The starting design was an antibody Fv directed at a SPOR domain-containing protein from Methyloceanibacter. All structures and binding effects described here were predicted, and none was measured.

Target: MAEPATETEETQEPAEIAALDPVTLPPAANDGSTRYGIEIGSVAKRDELRPLWREYLTKHAALVAGLQPRRVRAPDNRWRLIAGPFANAQDAEGACSLFKRAERPCAATVYAGDAL

Starting design: VH: EVQLQQSGPELVKPGASVKMSCKASGYTFTNLLMNWVKQSHGKSLEWIGRIVDDFDVEFYNQKFKGKATLTVDKSSRTAHMELRSLTSADSALYFCVRPPPFSSGKGDYWGQGTTVTVSS VL: DILLTQSPAILSVSPGERVSFSCRASQSVGLLLHWYQQRTNGSPRLVIKYATTSVSGIPSRFSGSGSGTDFTLSINSVESEDIADYYCQQVLSDPPTFGGGTKLEIK

Predicted complex (target, then binder):
């Protein structure tokens, strides 16, 4: 997974779990080889990710059913919670519309990072 | 292919306890979320609770707190439900259910059910 | 708890007819509603998830519509294998709850 962005807009999300900027998605060259995910949270400290995922499992289980969590260090030194995988960007975006109707943050992104 | 294999039927006396099992076969996983559902008289469906491997998550429908206890044995990939202080109202068909994966077109997986009959 | 009311209790139709099953929620559940089919002596199986999403292995004659509080499951040309009980389930709020079911019969 490549992170070339030397001069990036490392602008922080307005809220801890605010909507995430879709500019992190790679250009759509999806022939089925790129795996997608959804970013469903951003926290300041790494050890806050497992409690956030537990909250999803306890209060929003249907939104995360069958998904596996990943952690990604963002350029702004925050930690992002990524859930997936999804086979294509449309599925990830469809999931995000359900999250947003449930008033939960979501942005489609690449399914990257380490197991939580 | 995921399959959920539940333990066989139980005929028990009032006041006893029963512990039933649900074994997931198929390879995938660390984040096993398992629901349990009661079906009374072949119609009424009630959610009992959920347990998630690896995150110490277990939640119960308030109606079943004190009645049901959910556990997971990670080494055998087997979920268990214990029902205690059984009465005739507990006679029912009990299912373990892995909820539908959000990320694919696949459905959920239901075990075949474990029948509990509490004889007077 | 969110109450789901299914109507009618029994649908009786001829093969090839279109049928619709109704599920009404006591408060909005967005799209977090599933539809299940349960044949006699069988386990429930998911036929539509998240209100409108198709499930692999389920015939294309099944479709779902609605959001919020009003939901519909439709079979556009009923076949004899569709004889079953049909349930809706909301999964927005714990405890997830089921409707009381609608029995589909073939005349």
């Amino acid at each position: 997974m490549a992170e070339p962005a030397t001069e990036t807009e490392e602008t922080q999300e307005p809220a801890e779990i605010a909507a995430l900027d879709p500019v992190t998605l790679p250009p759509a060259a999806n022939d089925g080889s790129t795996r997608y995910g959804i970013e469903i949270g951003s926290v300041a400290k790494r050890d806050e990710l497992r409690p956030l995922w537990r909250e999803y499992l306890t209060k929003h289980a249907a939104l995360v059913a069958g998904l596996q969590p990943r952690r990604v260090r963002a350029p702004d030194n925050r930690w992002r919670l990524i859930a997936g995988p999804f086979a294509n960007a449309q599925d990830a975006e469809g999931a995000c519309s359900l999250f947003k109707r449930a008033e939960r943050p979501c942005a489609a992104t690449v399914y990257a990072g380490d197991a939580l | 292919e995921v399959q959920l294999q539940q333990s066989g039927p139980e005929l028990v006396k009032p006041g006893a306890s029963v512990k039933m099992s649900c074994k997931a076969s198929g390879y995938t996983f660390t984040n096993l979320l398992m629901n349990w559902v009661k079906q009374s008289h072949g119609k009424s469906l009630e959610w009992i609770g959920r347990i998630v491997d690896d995150f110490d998550v277990e939640f119960y429908n308030q109606k079943f707190k004190g009645k049901a206890t959910l556990t997971v044995d990670k080494s055998s990939r087997t979920a268990h439900m214990e029902l205690r202080s059984l009465t005739s109202a507990d006679s029912a068909l009990y299912f373990c259910v892995r909820p539908p994966p959000f990320s694919s077109g696949k459905g959920d997986y239901w075990g075949q059910g474990t029948t509990v009959t509490v004889s007077s | 708890d969110i109450l789901l009311t299914q109507s009618p209790a029994i649908l009786s139709v001829s093969p090839g007819e279109r049928v619709s099953f109704s599920c009404r929620a006591s408060q909005s559940v967005g799209l977090l509603l599933h539809w299940y089919q349960q044949r006699t002596n069988g386990s429930p199986r998911l036929v539509i998830k998240y209100a409108t999403t198709s499930v692999s292995g389920i015939p294309s004659r099944f479709s779902g519509s609605g959001s919020g509080t009003d939901f519909t499951l439709s079979i556009n040309s009923v076949e004899s294998e569709d004889i079953a009980d049909y349930y809706c389930q909301q999964v927005l709020s714990d405890p997830p709850t089921f409707g009381g079911g609608t029995k589909l019969e073939i005349k």

Numbering is sequential along each chain. Binder residues carry a VH or VL prefix, and all others belong to the target.

The Fv sat on a largely helical surface. In CDR-H2, VH Phe55 lay against Arg50, Trp53, Leu57 and Leu116, while VH Arg50 hydrogen-bonded to the backbone of Leu57 and Thr58. In CDR-H3, VH Phe102 filled a hydrophobic patch formed by Leu63, Leu67, Phe86, Ala95, Leu98 and Phe99. The VL loops covered Ala62, Leu63, Leu98 and Arg101. Each new design was compared with the template, the best design up to that point.

## Design 1

VH F55H was combined with VL Y50M. VH Phe55 had occupied the site around Trp53, and VL Tyr50 had contacted Leu98 and hydrogen-bonded to the Ala62 backbone. Predicted affinity was far lower than the template's. No reliable binding mode emerged. Histidine offers less nonpolar surface and methionine lacks tyrosine's hydroxyl, so either could have been responsible.

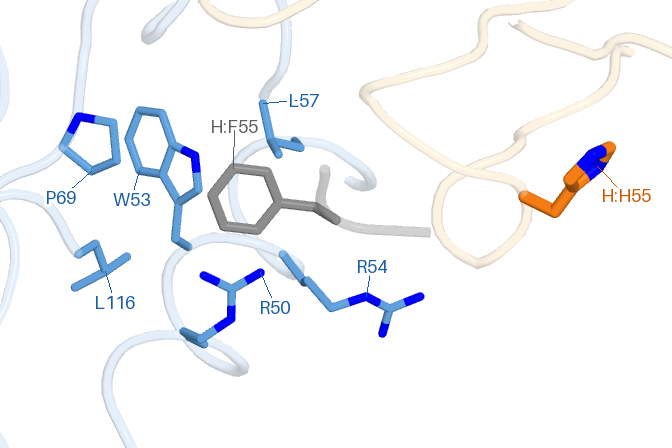
VH F55H overlaid on the template's pose near Arg50, Trp53 and Leu57, with the old side chain gray, the new one orange and target residues blue. The close-ups each come from a single predicted structure, whose polar contacts are dashed; the text follows the consensus of the predictions, so the two can differ.

## Design 2

VL L32Y and VL V91I enlarged residues that had rested on Leu63 and Ala62, respectively. Against the template, this design lost heavily on predicted affinity. It could not be placed with confidence, possibly because the added bulk crowded the helix.

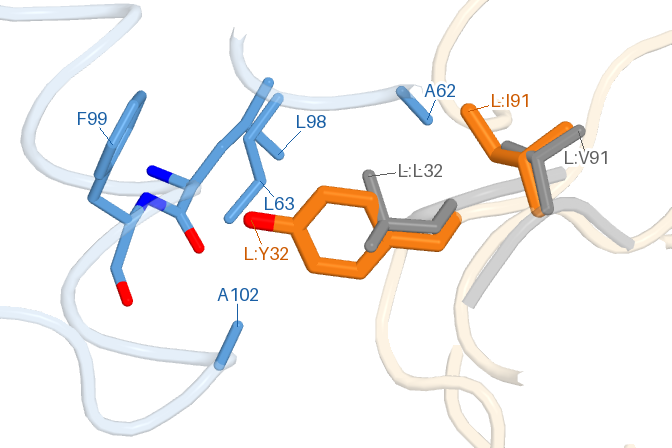
VL L32Y and V91I overlaid on the template's pose near Ala62, Leu63 and Leu98.

## Design 3

VH L33V shortened a CDR-H1 residue that had only grazed Leu57 and Ala61. The computed verdict for binding was essentially no change. The valine made no persistent contact, suggesting that the leucine had contributed little. The template was retained.

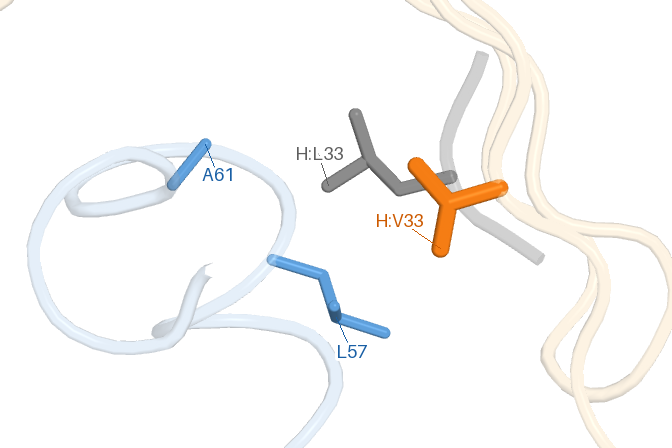
VH L33V beside Leu57 and Ala61.

## Design 4

VH F55R replaced the ring lying against Trp53 and Leu57, and VL G30Y added a side chain where there had been no stable contact. The design was expected to lose much of its affinity. Its placement was uncertain. An arginine would probably fit poorly in a greasy site flanked by Arg50 and Arg54, although the tyrosine may also have interfered.

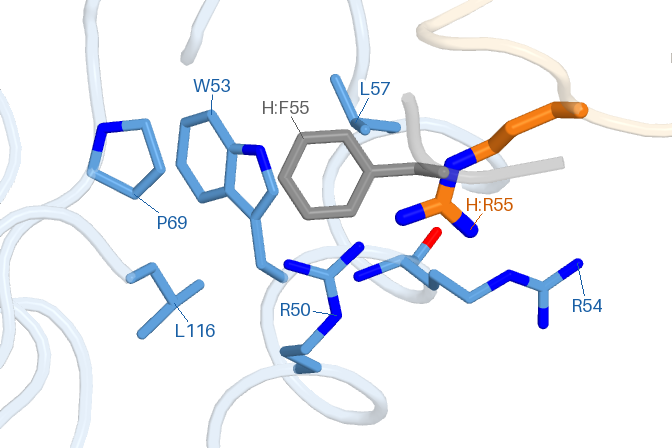
VH F55R overlaid on the template's pose near Arg50, Trp53, Arg54 and Leu57.

## Design 5

VH F55I removed the same ring, and VH S103A altered a serine that had touched Phe86 and hydrogen-bonded to the Pro85 backbone. Together they lowered modelled affinity. VH Ile55 reached only Leu57, and neighbouring CDR-H2 contacts were lost. VH Ala103 kept Phe86 but not the hydrogen bond. A short, branched side chain at VH 55 probably could not span the site.

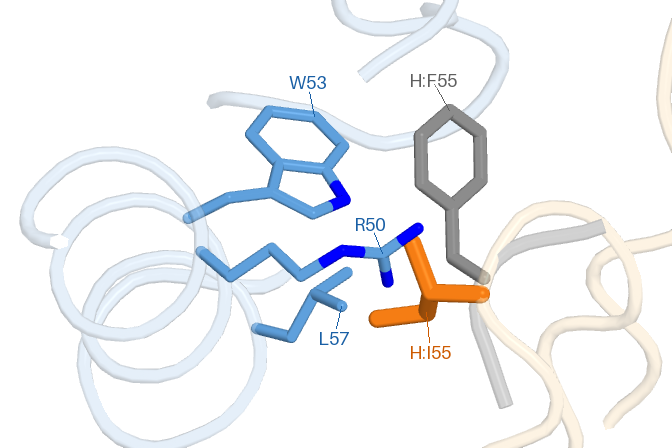
VH F55I near Arg50, Trp53 and Leu57, with the old binder overlaid on the new pose.

## Design 6

VH F55W enlarged the ring beside Trp53, while VL P96Y replaced a CDR-L3 proline with no lasting target contact. The pair was predicted to enhance affinity and became the template. VH Trp55 kept the phenylalanine's contacts and also packed against Arg54, although VH Asp54 lost its hydrogen bond to Arg50. VL Tyr96 brushed Ala61 and Ala62. The broad indole plausibly suited the flanking arginines, but neither mutation was tested alone.

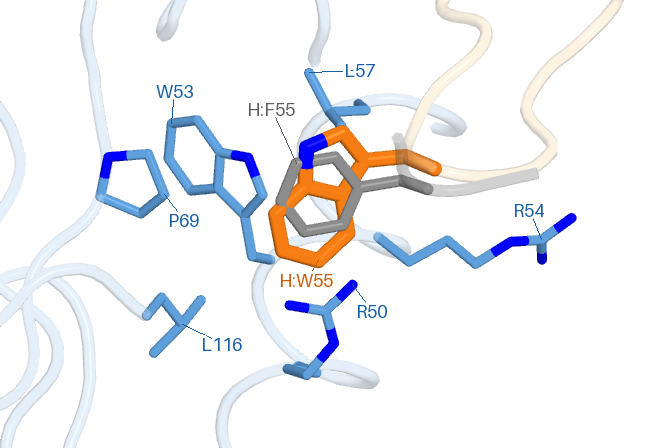
VH F55W among Arg50, Trp53, Arg54, Leu57, Pro69 and Leu116.

## Design 7

VH D56S changed a residue that formed a backbone hydrogen bond with Arg54, and VL L32I changed one that, in this template, lightly touched Leu63. Affinity appeared lower in the prediction, and both were dropped. The hydrogen bond survived, and VL Ile32 skimmed Ala62, Leu63 and Leu98. These contacts did not explain the decline, though losing a negative charge near Arg54 may have mattered.

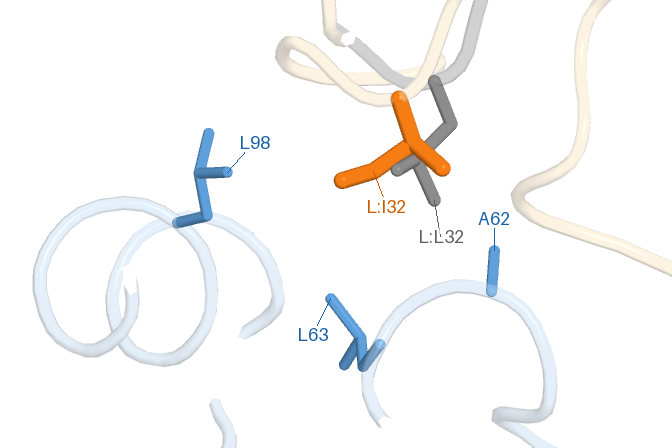
VL L32I beside Ala62, Leu63 and Leu98.

## Design 8

VH F102L replaced the CDR-H3 ring, which now lay against Leu63, Ala95, Leu98 and Phe99. Against the template, this design won on predicted affinity and was carried forward. The leucine retained Leu63, Ala95 and a main-chain hydrogen bond with Ala65, but gave up Leu98 and Phe99. Added contact was therefore not the explanation; the smaller side chain may have fitted with less strain.

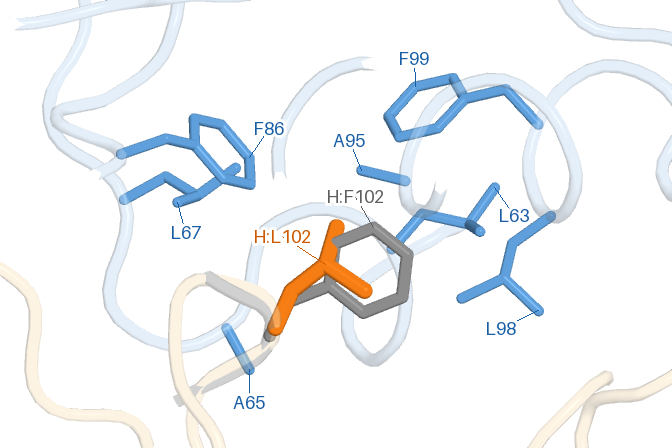
VH F102L among Leu63, Phe86, Ala95, Leu98 and Phe99.

## Design 9

VH P100L replaced a proline at the edge of Ala65, and VL G30Y again replaced the noncontacting glycine. The computed verdict was a large impairment of binding. VL Tyr30 packed against Ala102 and Glu103, and VH gained contacts with Ala65, Gly66 and Pro69. However, VL Leu32 lost its packing on Leu63, and VL Ser67 its hydrogen bond to Arg101. The tyrosine may have displaced VL, or removing the proline may have loosened CDR-H3.

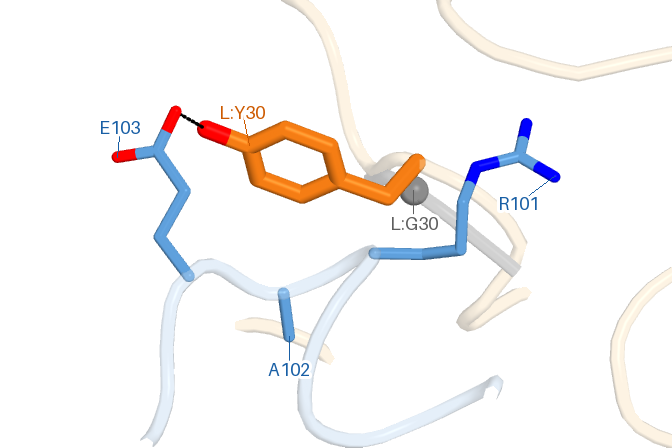
VL G30Y beside Arg101, Ala102 and Glu103.

## Design 10

VL G30S put a small side chain on that glycine, and VL Y96P reverted the tyrosine that brushed Ala61 and Ala62. The design was expected to keep roughly the template's affinity and was not adopted. VL Ser30 grazed Arg101 and Ala102, VL Pro96 made no stable contact, and VH Trp55 reached Pro69. The tie suggested that the tryptophan had mattered more than the tyrosine in design 6.

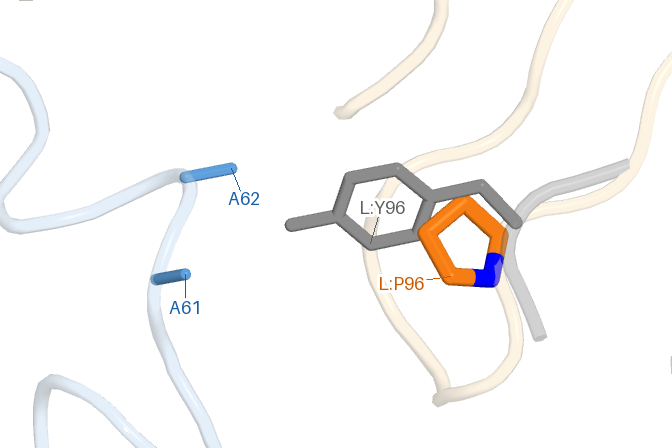
VL Y96P beside Ala61 and Ala62.

## Design 11

VH K106E reversed the charge of a CDR-H3 residue with no regular target contact, and VL D94S neutralized one that just reached Thr58. Together they raised modelled affinity, giving a new template. Neither new residue contacted the target steadily. VH Trp55 gained Pro69, but it had also done so in designs that did not improve. The cause remained unclear, with longer-range electrostatics one possibility.

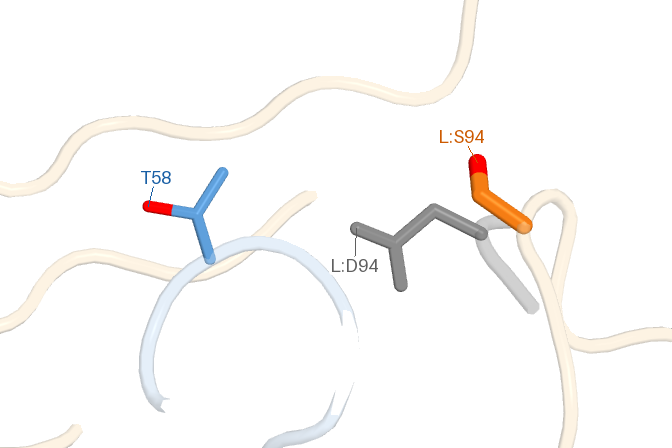
VL D94S near Thr58.

## Design 12

VH D56E lengthened the residue hydrogen-bonded to Arg54, and VH F59W enlarged a ring resting on Thr58. The pair was predicted to preserve affinity, and the template stood. VH Glu56 kept the backbone hydrogen bond, while VH Trp59 stayed on Thr58 and added a hydrogen bond to its backbone. That bond may merely have replaced one to water.

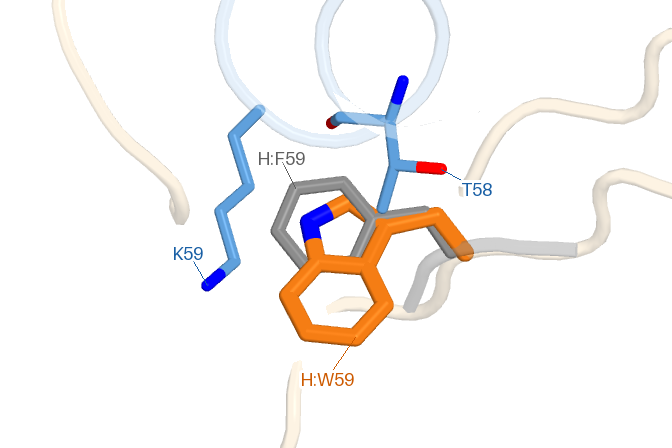
VH F59W beside Thr58 and Lys59.

## Design 13

VL G30S and VL L92Y changed residues in marginal contact, the first with Arg101 and the second with Lys59 and Ala102. Predicted affinity seemed about the same, so neither was kept. VL Ser30 grazed Arg101 and Ala102, and VL Tyr92 only Lys59. Both were probably too peripheral to contribute much.

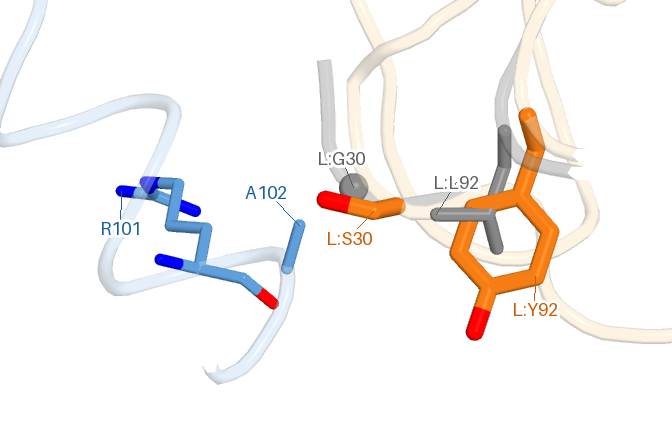
VL G30S and L92Y near Arg101 and Ala102.

## Design 14

VL V91I, now alone, extended the valine lying against Ala62. It tied with the template on computed affinity and was not adopted. The isoleucine made the same contact. This tolerance pointed to VL L32Y as the likelier problem in design 2, although the template had since changed.

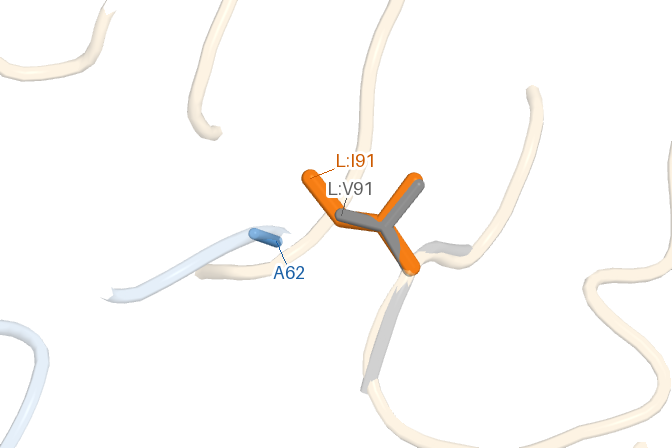
VL V91I against Ala62.

## Design 15

VH W55L removed the indole spanning Arg50, Trp53, Arg54, Leu57, Pro69 and Leu116, and VL L32V shortened the leucine on Leu63. The predicted effect was impaired binding. VH Leu55 held only Leu57, and VL Val32 scarcely reached Ala62 and Leu63. VH Asp56 lost its bond to Arg54, and VH Val57 its packing on Leu57 and Thr58. As in design 5, the ring seemed to support the surrounding loop, though the second mutation may have shared the blame.

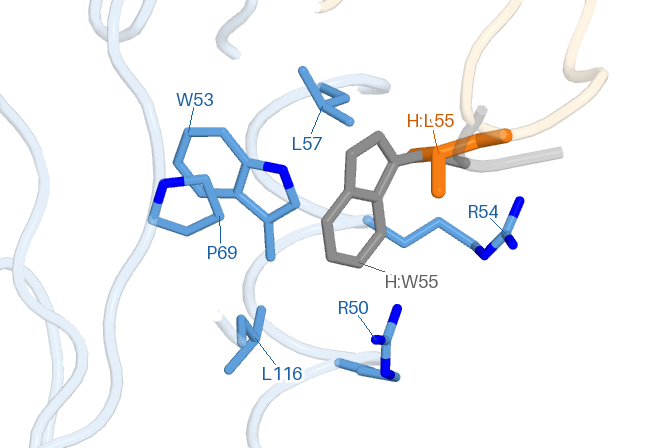
VH W55L among Arg50, Trp53, Arg54, Leu57, Pro69 and Leu116.

## Design 16

VH S103K replaced a serine that, in this template, contacted only Phe86. The design was expected to match the template's affinity and did not replace it. The lysine kept Phe86 and hydrogen-bonded to the Pro85 backbone, a gain perhaps offset by immobilizing a flexible side chain.

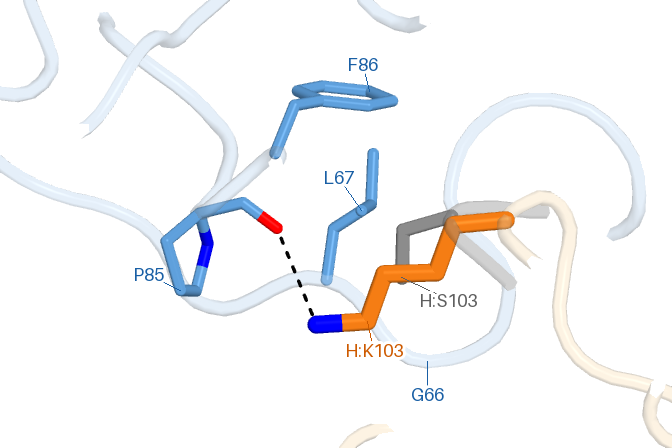
VH S103K beside Pro85 and Phe86.

## Overall result

The best was design 11, carrying VH F55W, F102L and K106E with VL D94S and P96Y. Its predicted binding was far better than the starting design's. In its confidently modelled interface, VL Tyr96 also hydrogen-bonded to the Lys59 backbone.

Final design: VH: EVQLQQSGPELVKPGASVKMSCKASGYTFTNLLMNWVKQSHGKSLEWIGRIVDDWDVEFYNQKFKGKATLTVDKSSRTAHMELRSLTSADSALYFCVRPPPLSSGEGDYWGQGTTVTVSS VL: DILLTQSPAILSVSPGERVSFSCRASQSVGLLLHWYQQRTNGSPRLVIKYATTSVSGIPSRFSGSGSGTDFTLSINSVESEDIADYYCQQVLSSPYTFGGGTKLEIK

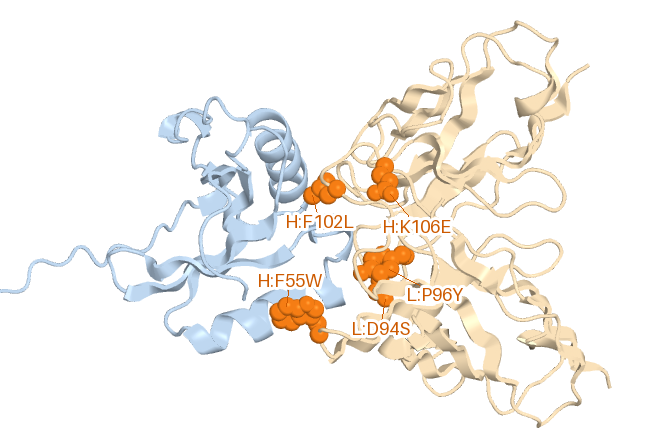
The final complex, with the target pale blue, the binder pale orange and side chains that differ from the start as orange spheres.

The predictions favored two hydrophobic anchors. One was a large aromatic at VH 55, preferably tryptophan, covering Trp53, Leu57 and the adjacent arginines. The other was leucine rather than phenylalanine at VH 102, against Leu63, Phe86 and Ala95. Around them, the best design kept hydrogen bonds from VH Arg50 and VL Tyr50 to the target backbone, an acidic residue at VH 56 near Arg54, and nonpolar packing by VH Val57, VH Phe59, VL Leu31, VL Leu32 and VL Val91. The substitutions tried at VH 33, VH 59, VL 91 and VL 92, and lysine at VH 103, brought no predicted gain.

The predictions disfavored designs that put histidine, arginine or an aliphatic residue at VH 55, placed tyrosine at VL 30, or replaced VL Leu32, VL Tyr50 or VH Pro100. All of these were tested in pairs, so the cautions repeated across several designs, at VH 55 and VL 32, were the best supported.